User: The target is a DUF2344 domain-containing protein from Chloroflexota.

Target sequence: MMEDNGGMNANYVQRLRLTFRKEGATRYIGHLDLALTLERSLNRAKIPIAYTQGFNKRPRMQLAAATPLGYLSECEMADIYLLEKMVPDAAKEQMMARMAPGIVVWRVEEVDLRAPALQTLTAVTDYTALLLDPVDLVALQQKIEALLAAESITRERRHKAYDLRPLVVTLSLAETDDSRAQINMRLTMRPGKTGRPDEVLRELDLDPMAARITRTAIELAEPDTQGK

Starting minibinder: DDDDIDEDEREEILEEVIMVLARIFPGYSREQIRRVLEQNPDLKQRLIKVYKKWDETGYRDYKIALKLQELIKKVYKLLREEQ

Backbone model:
Amino acid sequence: MMEDNGGMNANYVQRLRLTFRKEGATRYIGHLDLALTLERSLNRAKIPIAYTQGFNKRPRMQLAAATPLGYLSECEMADIYLLEKMVPDAAKEQMMARMAPGIVVWRVEEVDLRAPALQTLTAVTDYTALLLDPVDLVALQQKIEALLAAESITRERRHKAYDLRPLVVTLSLAETDDSRAQINMRLTMRPGKTGRPDEVLRELDLDPMAARITRTAIELAEPDTQGK
Amino acid sequence: DDDDIDEDEREEILEEVIMVLARIFPGYSREQIRRVLEQNPDLKQRLIKVYKKWDETGYRDYKIALKLQELIKKVYKLLREEQ
Repeated sequence: MMEDNGGMNANYVQRLRLTFRKEGATRYIGHLDLALTLERSLNRAKIPIAYTQGFNKRPRMQLAAATPLGYLSECEMADIYLLEKMVPDAAKEQMMARMAPGIVVWRVEEVDLRAPALQTLTAVTDYTALLLDPVDLVALQQKIEALLAAESITRERRHKAYDLRPLVVTLSLAETDDSRAQINMRLTMRPGKTGRPDEVLRELDLDPMAARITRTAIELAEPDTQGK
Repeated sequence: DDDDIDEDEREEILEEVIMVLARIFPGYSREQIRRVLEQNPDLKQRLIKVYKKWDETGYRDYKIALKLQELIKKVYKLLREEQ
């Protein structure tokens, strides 16, 4: 039998939430390779991360819901548990001194040791879709306004109908510094209610392959916000 | 387990997988990726099933993510061998 939930006997004293971006070669890696890369970097930096007890020791680390494969990410989150307390900004500087290339931690904050598991908290994510081909900005803006004004938007995915509209929290058009069009999306990301940037682009009559999609923010659910 | 995805859904998932792989591996065309998968039907079938599970979790299950990554690495190896 596997020994589980002995965490009450663990000697960790602090939980830190790391917010970081992925760039370069790490952009296509999945959750597990990212966790391993973080673990190695944190140990190299002498961050006193805690490990699970028992047969298969693992770092006490939690990741937020992953960025979908094929997208870039400016915002990933991981919670780590420490054996010794550290000042968050000092921890950030220390880990970044030895961090693997392609991972940039830009925020470290302390969170309650008993906060819910991070992977369950991801509720909303922000994306940008940089359009790689020229587009008619006036026509696109009109389509965005029509999407937002609709009460429902029936789409079919994998032979199942669903309503896209409630999955889109905000949607806007901007122009980048180099005069390319960019669509800013805030989409739900809850179990059973996952807004997909490719589906939004298709609804706007855009080819998802002609866009570079980046996750730019994660919004976590507030504990027990039952607004049903 | 072995045929819980109907053929129309399987084809839709396959097209999405090809698109994702083309984003991940920008040096390879969708036609190159499709050819490798068609030449390797066991890999294709497993990739479709694991990708569907990954997508259905809302990208939260890291054990599925690990399995998916293993399959993607096999595709990449085959793509390099075709070059």

Advisor: Every structure and binding effect discussed here is computed, not measured.

User: The first step is Y to L at position 59. This binder loop tyrosine contacts target A66, P68 and M189, and hydrogen-bonds to R196 and the A66 backbone. How does binding shift, if at all?

Advisor: It shifts downward in the prediction, so the starting design remains the parent. L59 keeps only P68, though binder E9 picks up target H159. Leucine probably lacks the reach and hydroxyl that serve this site.

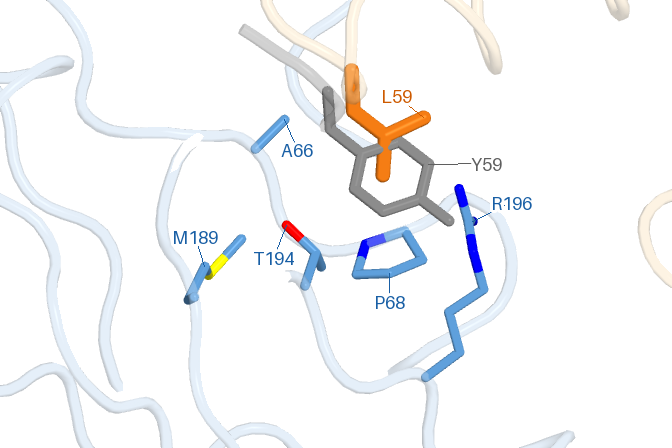
Y to L at position 59 near target A66, P68, M189 and R196, with the old side chain gray, the new one orange and target residues blue. Throughout, dashed lines are the polar contacts of just the one model drawn; a bond that most other predictions lack is treated as absent in the text.

User: Would D to W at position 55, with L to F at 66, hurt binding? D55 forms salt bridges with target R157, R158 and R196, while L66 grazes target L32.

Advisor: Yes, it's predicted to hurt badly, and no reliable bound arrangement emerges. Putting a bulky, neutral ring among those arginines is a plausible cause, but the substitutions aren't separated.

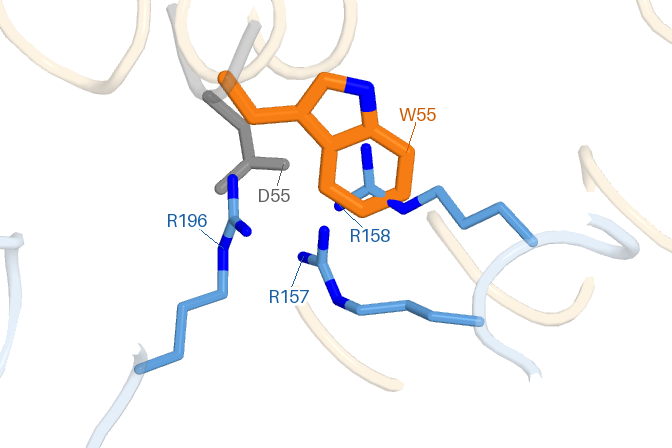
D to W at position 55, overlaid on the parent's pose, with target R157, R158 and R196.

User: What does L to K at position 66 do alone, replacing that leucine at the edge of target L32?

Advisor: It strengthens predicted binding and gives a new parent. K66 just brushes target D33, while binder I24 and I72 gain contact with target L69. A positive charge may suit the nearby aspartate, though so faint a contact explains little.

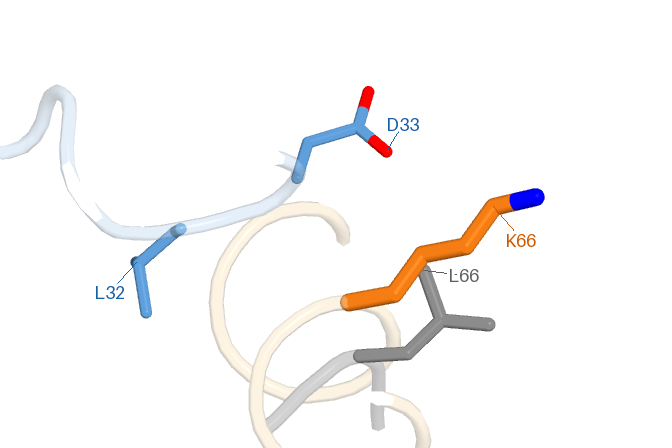
L to K at position 66, with target L32 and D33.

User: What's your verdict on D to N at position 8, E to Q at 16, D to E at 55 and Y to N at 59? On the target, D8 holds H159, E16 pairs with R157 and R158, D55 with both plus R196, and Y59 contacts A66, P68 and M189.

Advisor: Very unfavourable; predicted binding drops sharply, and the model can't place the binder with confidence. Losing negative charge and the tyrosine ring could both contribute.

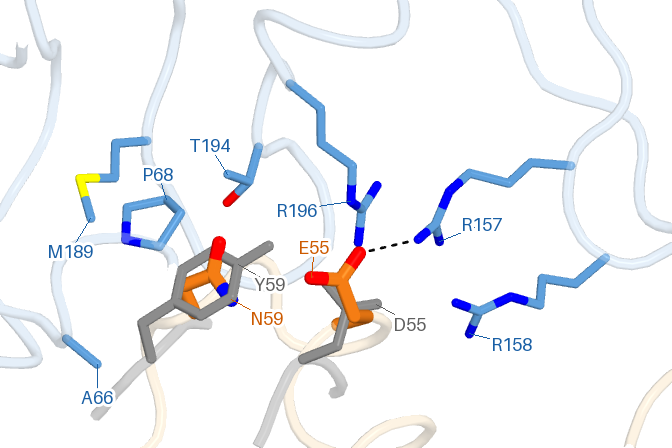
Y to N at position 59 and D to E at 55, with target A66, P68, R157, R158 and R196.

User: How would D to E at position 8, E to Y at 16, Y to M at 51 and D to E at 55 change the interaction? The parent's acids hold target H159 and the arginines, and Y51 lightly touches target L69 and R158.

Advisor: It would be expected to weaken greatly, with no dependable pose. Tyrosine can't replace the salt bridges of E16, which may matter, but no single substitution can be blamed.

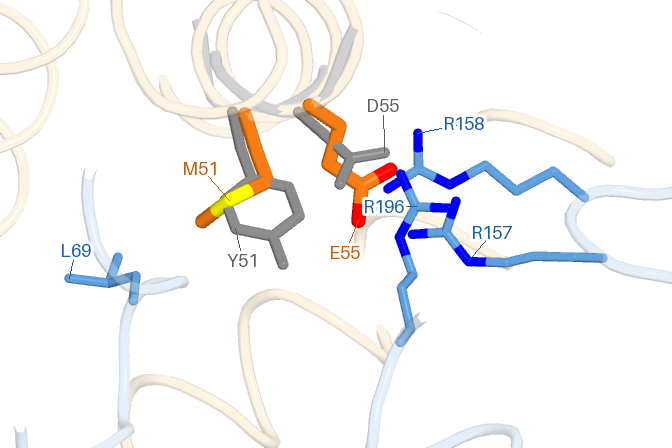
D to E at position 55 and Y to M at 51, overlaid on the parent's pose, with target L69, R157, R158 and R196.

User: Does D to E at position 55, with Q to N at 69, make the binder less effective? D55 sits among the target arginines; Q69 lies against target L32 and D33, hydrogen-bonding to the latter's backbone.

Advisor: Yes, far less effective by prediction. Yet E55 keeps the salt bridges, N69 touches L32 and hydrogen-bonds to D33, and binder E12 gains a salt bridge to target R158. The contacts don't explain the drop.

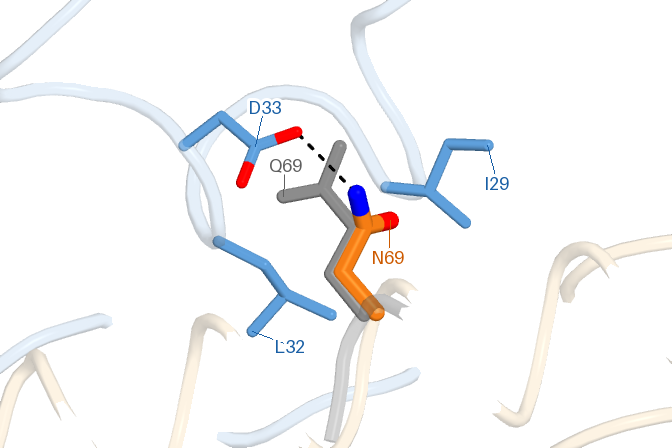
Q to N at position 69, with target I29, L32 and D33.

User: How does binding shift with E to D at position 12, E to Q at 16, R to V at 23 and Y to F at 62? On the target, E12 holds R158 and E16 bridges R157 and R158. R23 pairs with D198 and contacts G70, Y71, P208 and M209, while Y62 contacts L34 and L63 and hydrogen-bonds to the A64 and A66 backbone.

Advisor: It shifts steeply downward in the model, leaving the pose uncertain. Each substitution shortens or removes a polar group, so several losses may add up.

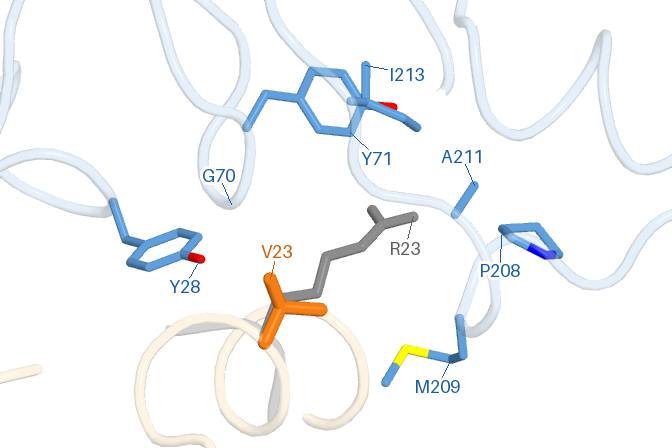
R to V at position 23, overlaid on the parent's pose, with target G70, Y71, P208 and M209.

User: Would R to H at position 23 alone hurt? That arginine lies along target G70, Y71 and M209, reaching D198 and the P208 backbone.

Advisor: Yes, it's predicted to hurt severely, and no trustworthy complex forms. Histidine is shorter and mostly neutral, so the site probably needs arginine's reach and charged tip.

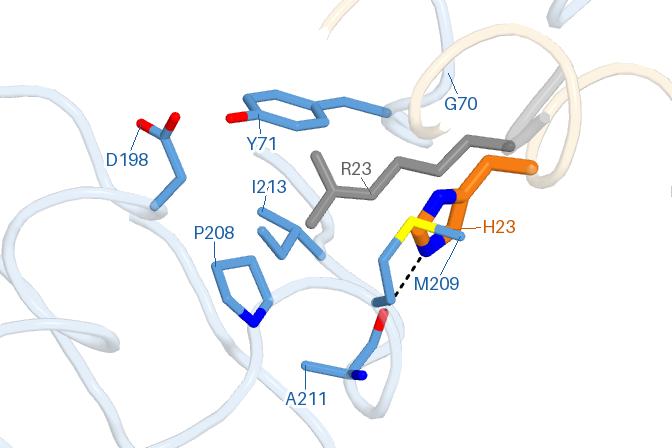
R to H at position 23, with target G70, Y71, D198, P208 and M209.

User: What do Y to F at positions 59 and 62, R to N at 60 and K to V at 66 do? The tyrosines flank target A66, and K66 skims target D33. R60 touches target A65 and P191 and hydrogen-bonds to the backbone of Q119, T122 and M189.

Advisor: They weaken computed binding greatly, with no clear docking position. Removing hydroxyls and positive charges together may cost too many polar interactions.

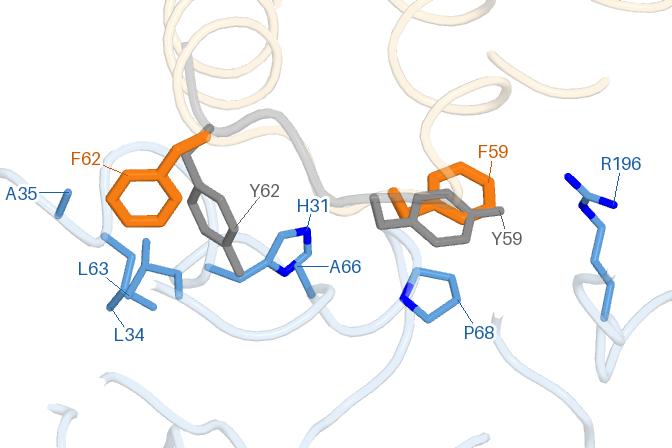
Y to F at positions 59 and 62, overlaid on the parent's pose, with target L34, L63, A66 and P68.

User: What verdict would you give E to D at position 15, T to D at 57, R to Y at 60 and Q to S at 69? E15 and T57 have no lasting target contact, R60 holds the backbone contacts just described, and Q69 meets target L32 and D33.

Advisor: Favourable; predicted binding goes up, and this becomes the parent. Y60 lies against target L34, A35, L63 and A66, hydrogen-bonding to D33 and the L34 and A35 backbone. S69 retains L32 and D33, while D15 and D57 make no consistent contact. Binder Y59 releases target A66 and P68, suggesting the loop resettles. An aromatic ring plausibly suits that nonpolar patch, but its contribution isn't isolated.

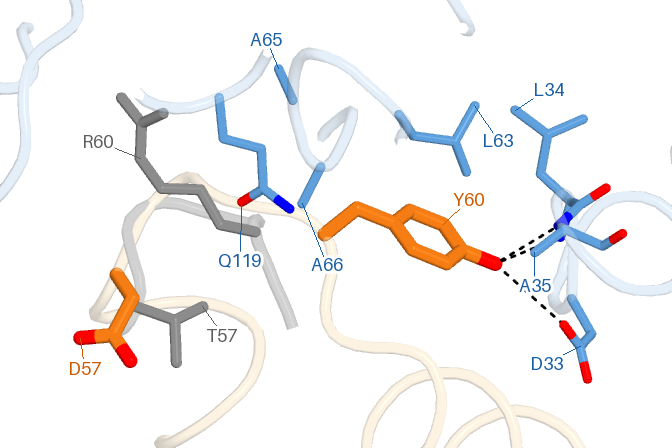
R to Y at position 60 and T to D at 57, with target D33, L34, A35, L63 and A66.

User: How would W to V at position 54, with D to E at 55, change the interaction? W54 rests on target A66, and D55 engages R157, R158 and R196.

Advisor: It would weaken it, according to the model. V54 hardly reaches A66, and E55 keeps the salt bridges but loses a backbone hydrogen bond to R196. Binder G58 and Y60 also lose hydrogen bonds, so either substitution may unsettle the neighbouring loop.

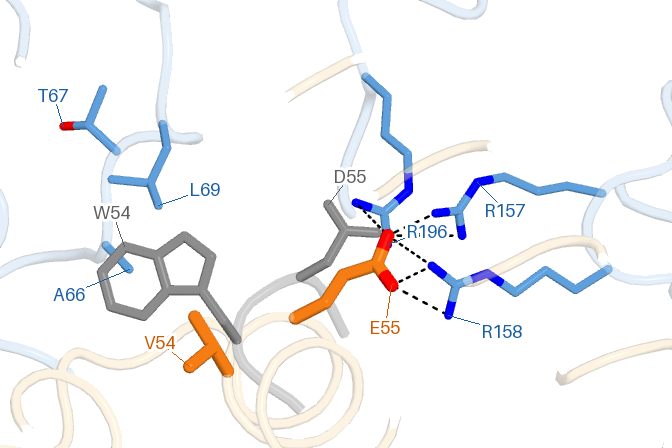
D to E at position 55 and W to V at 54, with target A66, R157, R158 and R196.

User: Do E to N at position 16 and I to V at 72 make the binder less effective? E16 bridges target R157 and R158, and I72 touches target L32.

Advisor: Yes, much less effective in the prediction. V72 keeps L32, but N16 only grazes target R202. The lost salt bridges are the likelier cause, though both changes come together.

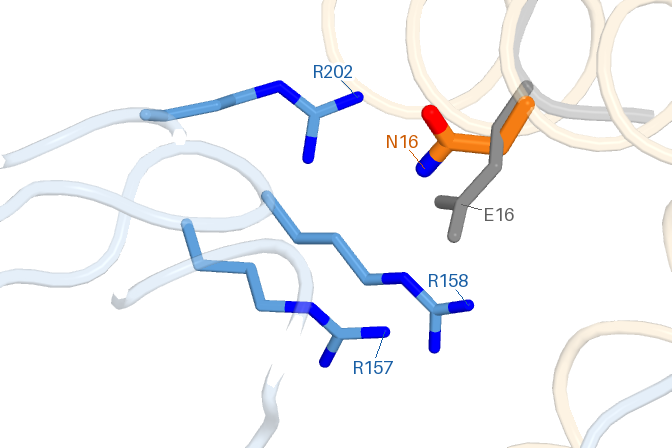
E to N at position 16, with target R157, R158 and R202.

User: How does binding shift with I to V at position 13 and V to G at 20? These first-helix residues contact target R158 and L69, respectively.

Advisor: It shifts upward computationally, giving a new parent. V13 keeps R158, and G20 only skims target L69 and G70. Binder W54 gains a hydrogen bond to the target T67 backbone and I72 gains target L69, while Y60 gains target A65 but loses its bond to D33. Smaller side chains may let the binder settle differently.

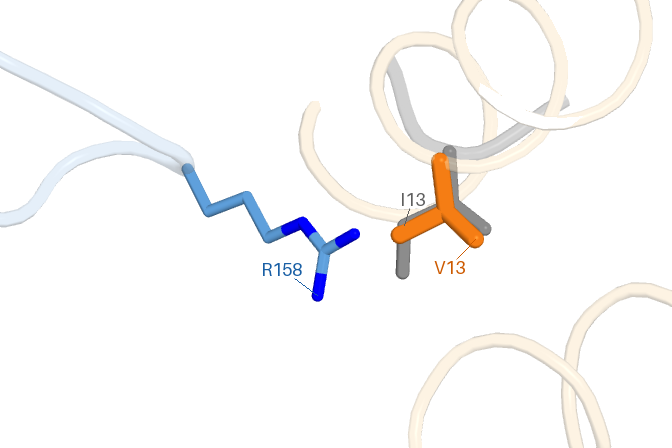
I to V at position 13, with target R158.

User: Would G to Q at position 58 hurt? This loop glycine shares a backbone hydrogen bond with target A66.

Advisor: No, likely no real effect, so the parent stays. Q58 keeps that bond and adds target M189 and T194, without predicted benefit. The backbone may matter more here than added contact.

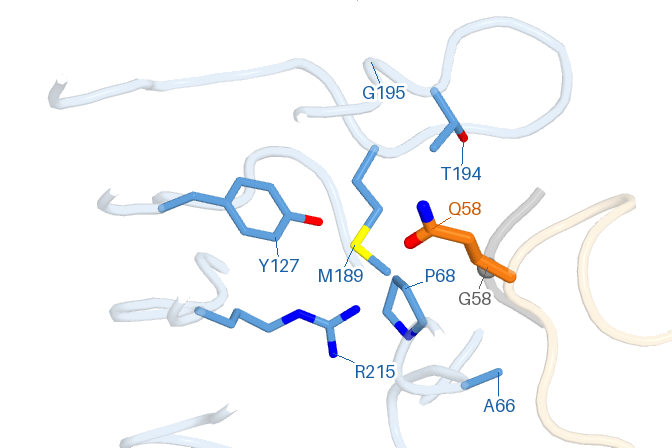
G to Q at position 58, with target A66, M189 and T194.

User: What do L to F at position 43, D to T at 57, G to V at 58 and Y to G at 76 do? L43 has no regular target contact. On the target, D57 now holds P191 and the G192 backbone, G58 bonds to A66, and Y76 touches I29.

Advisor: They weaken predicted binding. F43 and G76 make no stable contact, T57 just brushes A66, and V58 meets target M189 and R190 but loses the A66 bond. Disturbing the loop or uncovering I29 could be responsible.

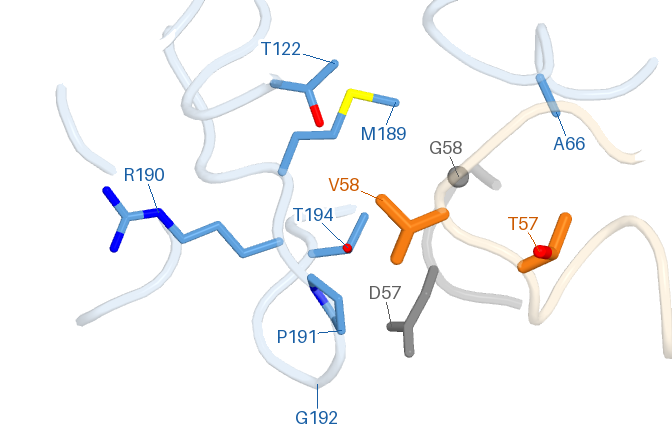
G to V at position 58 and D to T at 57, with target A66, M189, R190, P191 and G192.

User: What's the verdict on E to A at position 16, R to K at 23, R to H at 30 and K to Q at 73? On the target, E16 pairs with R157 and R158, R23 with D198, R30 touches M209, and K73 touches I29.

Advisor: Strongly unfavourable; modelled binding falls a long way. H30 and Q73 keep their partners, but A16 scarcely reaches R158, and K23 loses D198 while retaining G70, P208 and M209. The missing salt bridges are the likeliest explanation.

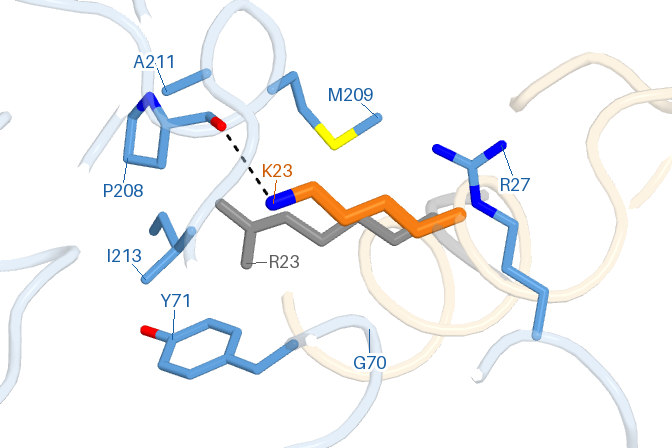
R to K at position 23, with target G70, P208 and M209.

User: How would I to V at position 24, with K to R at 66, change the interaction? I24 contacts target L69, and K66 lightly touches target D33.

Advisor: It likely wouldn't change it, and the parent stays. V24 keeps L69, while R66 forms a salt bridge with D33 that brings no net predicted gain. Both substitutions preserve the side chain's character, which may explain the tolerance.

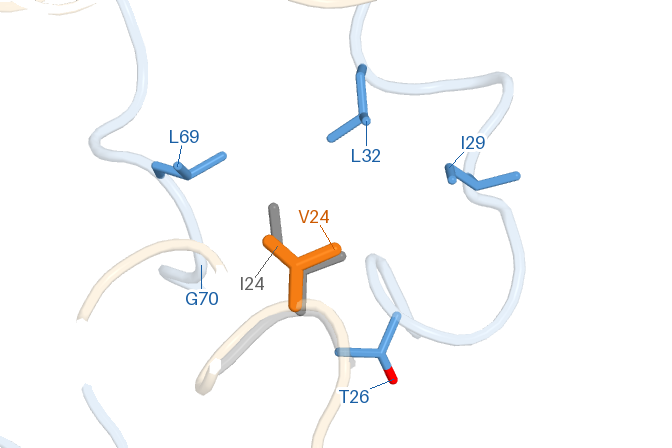
I to V at position 24, with target L32, L69 and G70.

User: Which design is best overall, and what does this target want?

Advisor: The best is the parent from step 13, with V13, D15, G20, D57, Y60, K66 and S69. It has a confidently modelled interface and is predicted to bind far better than the start.

Its sequence: DDDDIDEDEREEVLDEVIMGLARIFPGYSREQIRRVLEQNPDLKQRLIKVYKKWDEDGYYDYKIAKKLSELIKKVYKLLREEQ

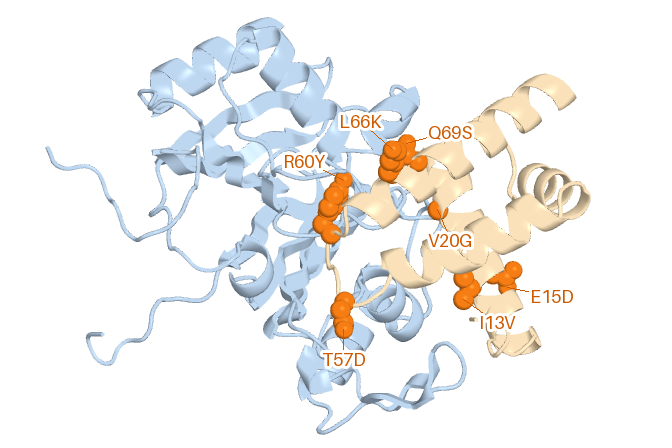
The final complex, with the target pale blue, the binder pale orange and side chains that differ from the start as orange spheres.

The predictions favour binder E16 and D55 facing target R157 and R158, with D55 also reaching R196, and binder R23 reaching target D198. Every variant replacing one of these fares worse, even with a similar residue, although only position 23 is changed alone.

They also favour aromatic W54 and Y60 around target A66, tyrosine over leucine at 59, and a backbone at 58 that can hydrogen-bond to A66. Nonpolar side chains at binder positions 24, 72 and 76 cover target L69, L32 and I29. A positive residue suits position 66, and smaller residues at 13 and 20 do well together. Avoid neutralising the salt bridges, shrinking the aromatics, or assuming that extra contacts alone will improve predicted binding.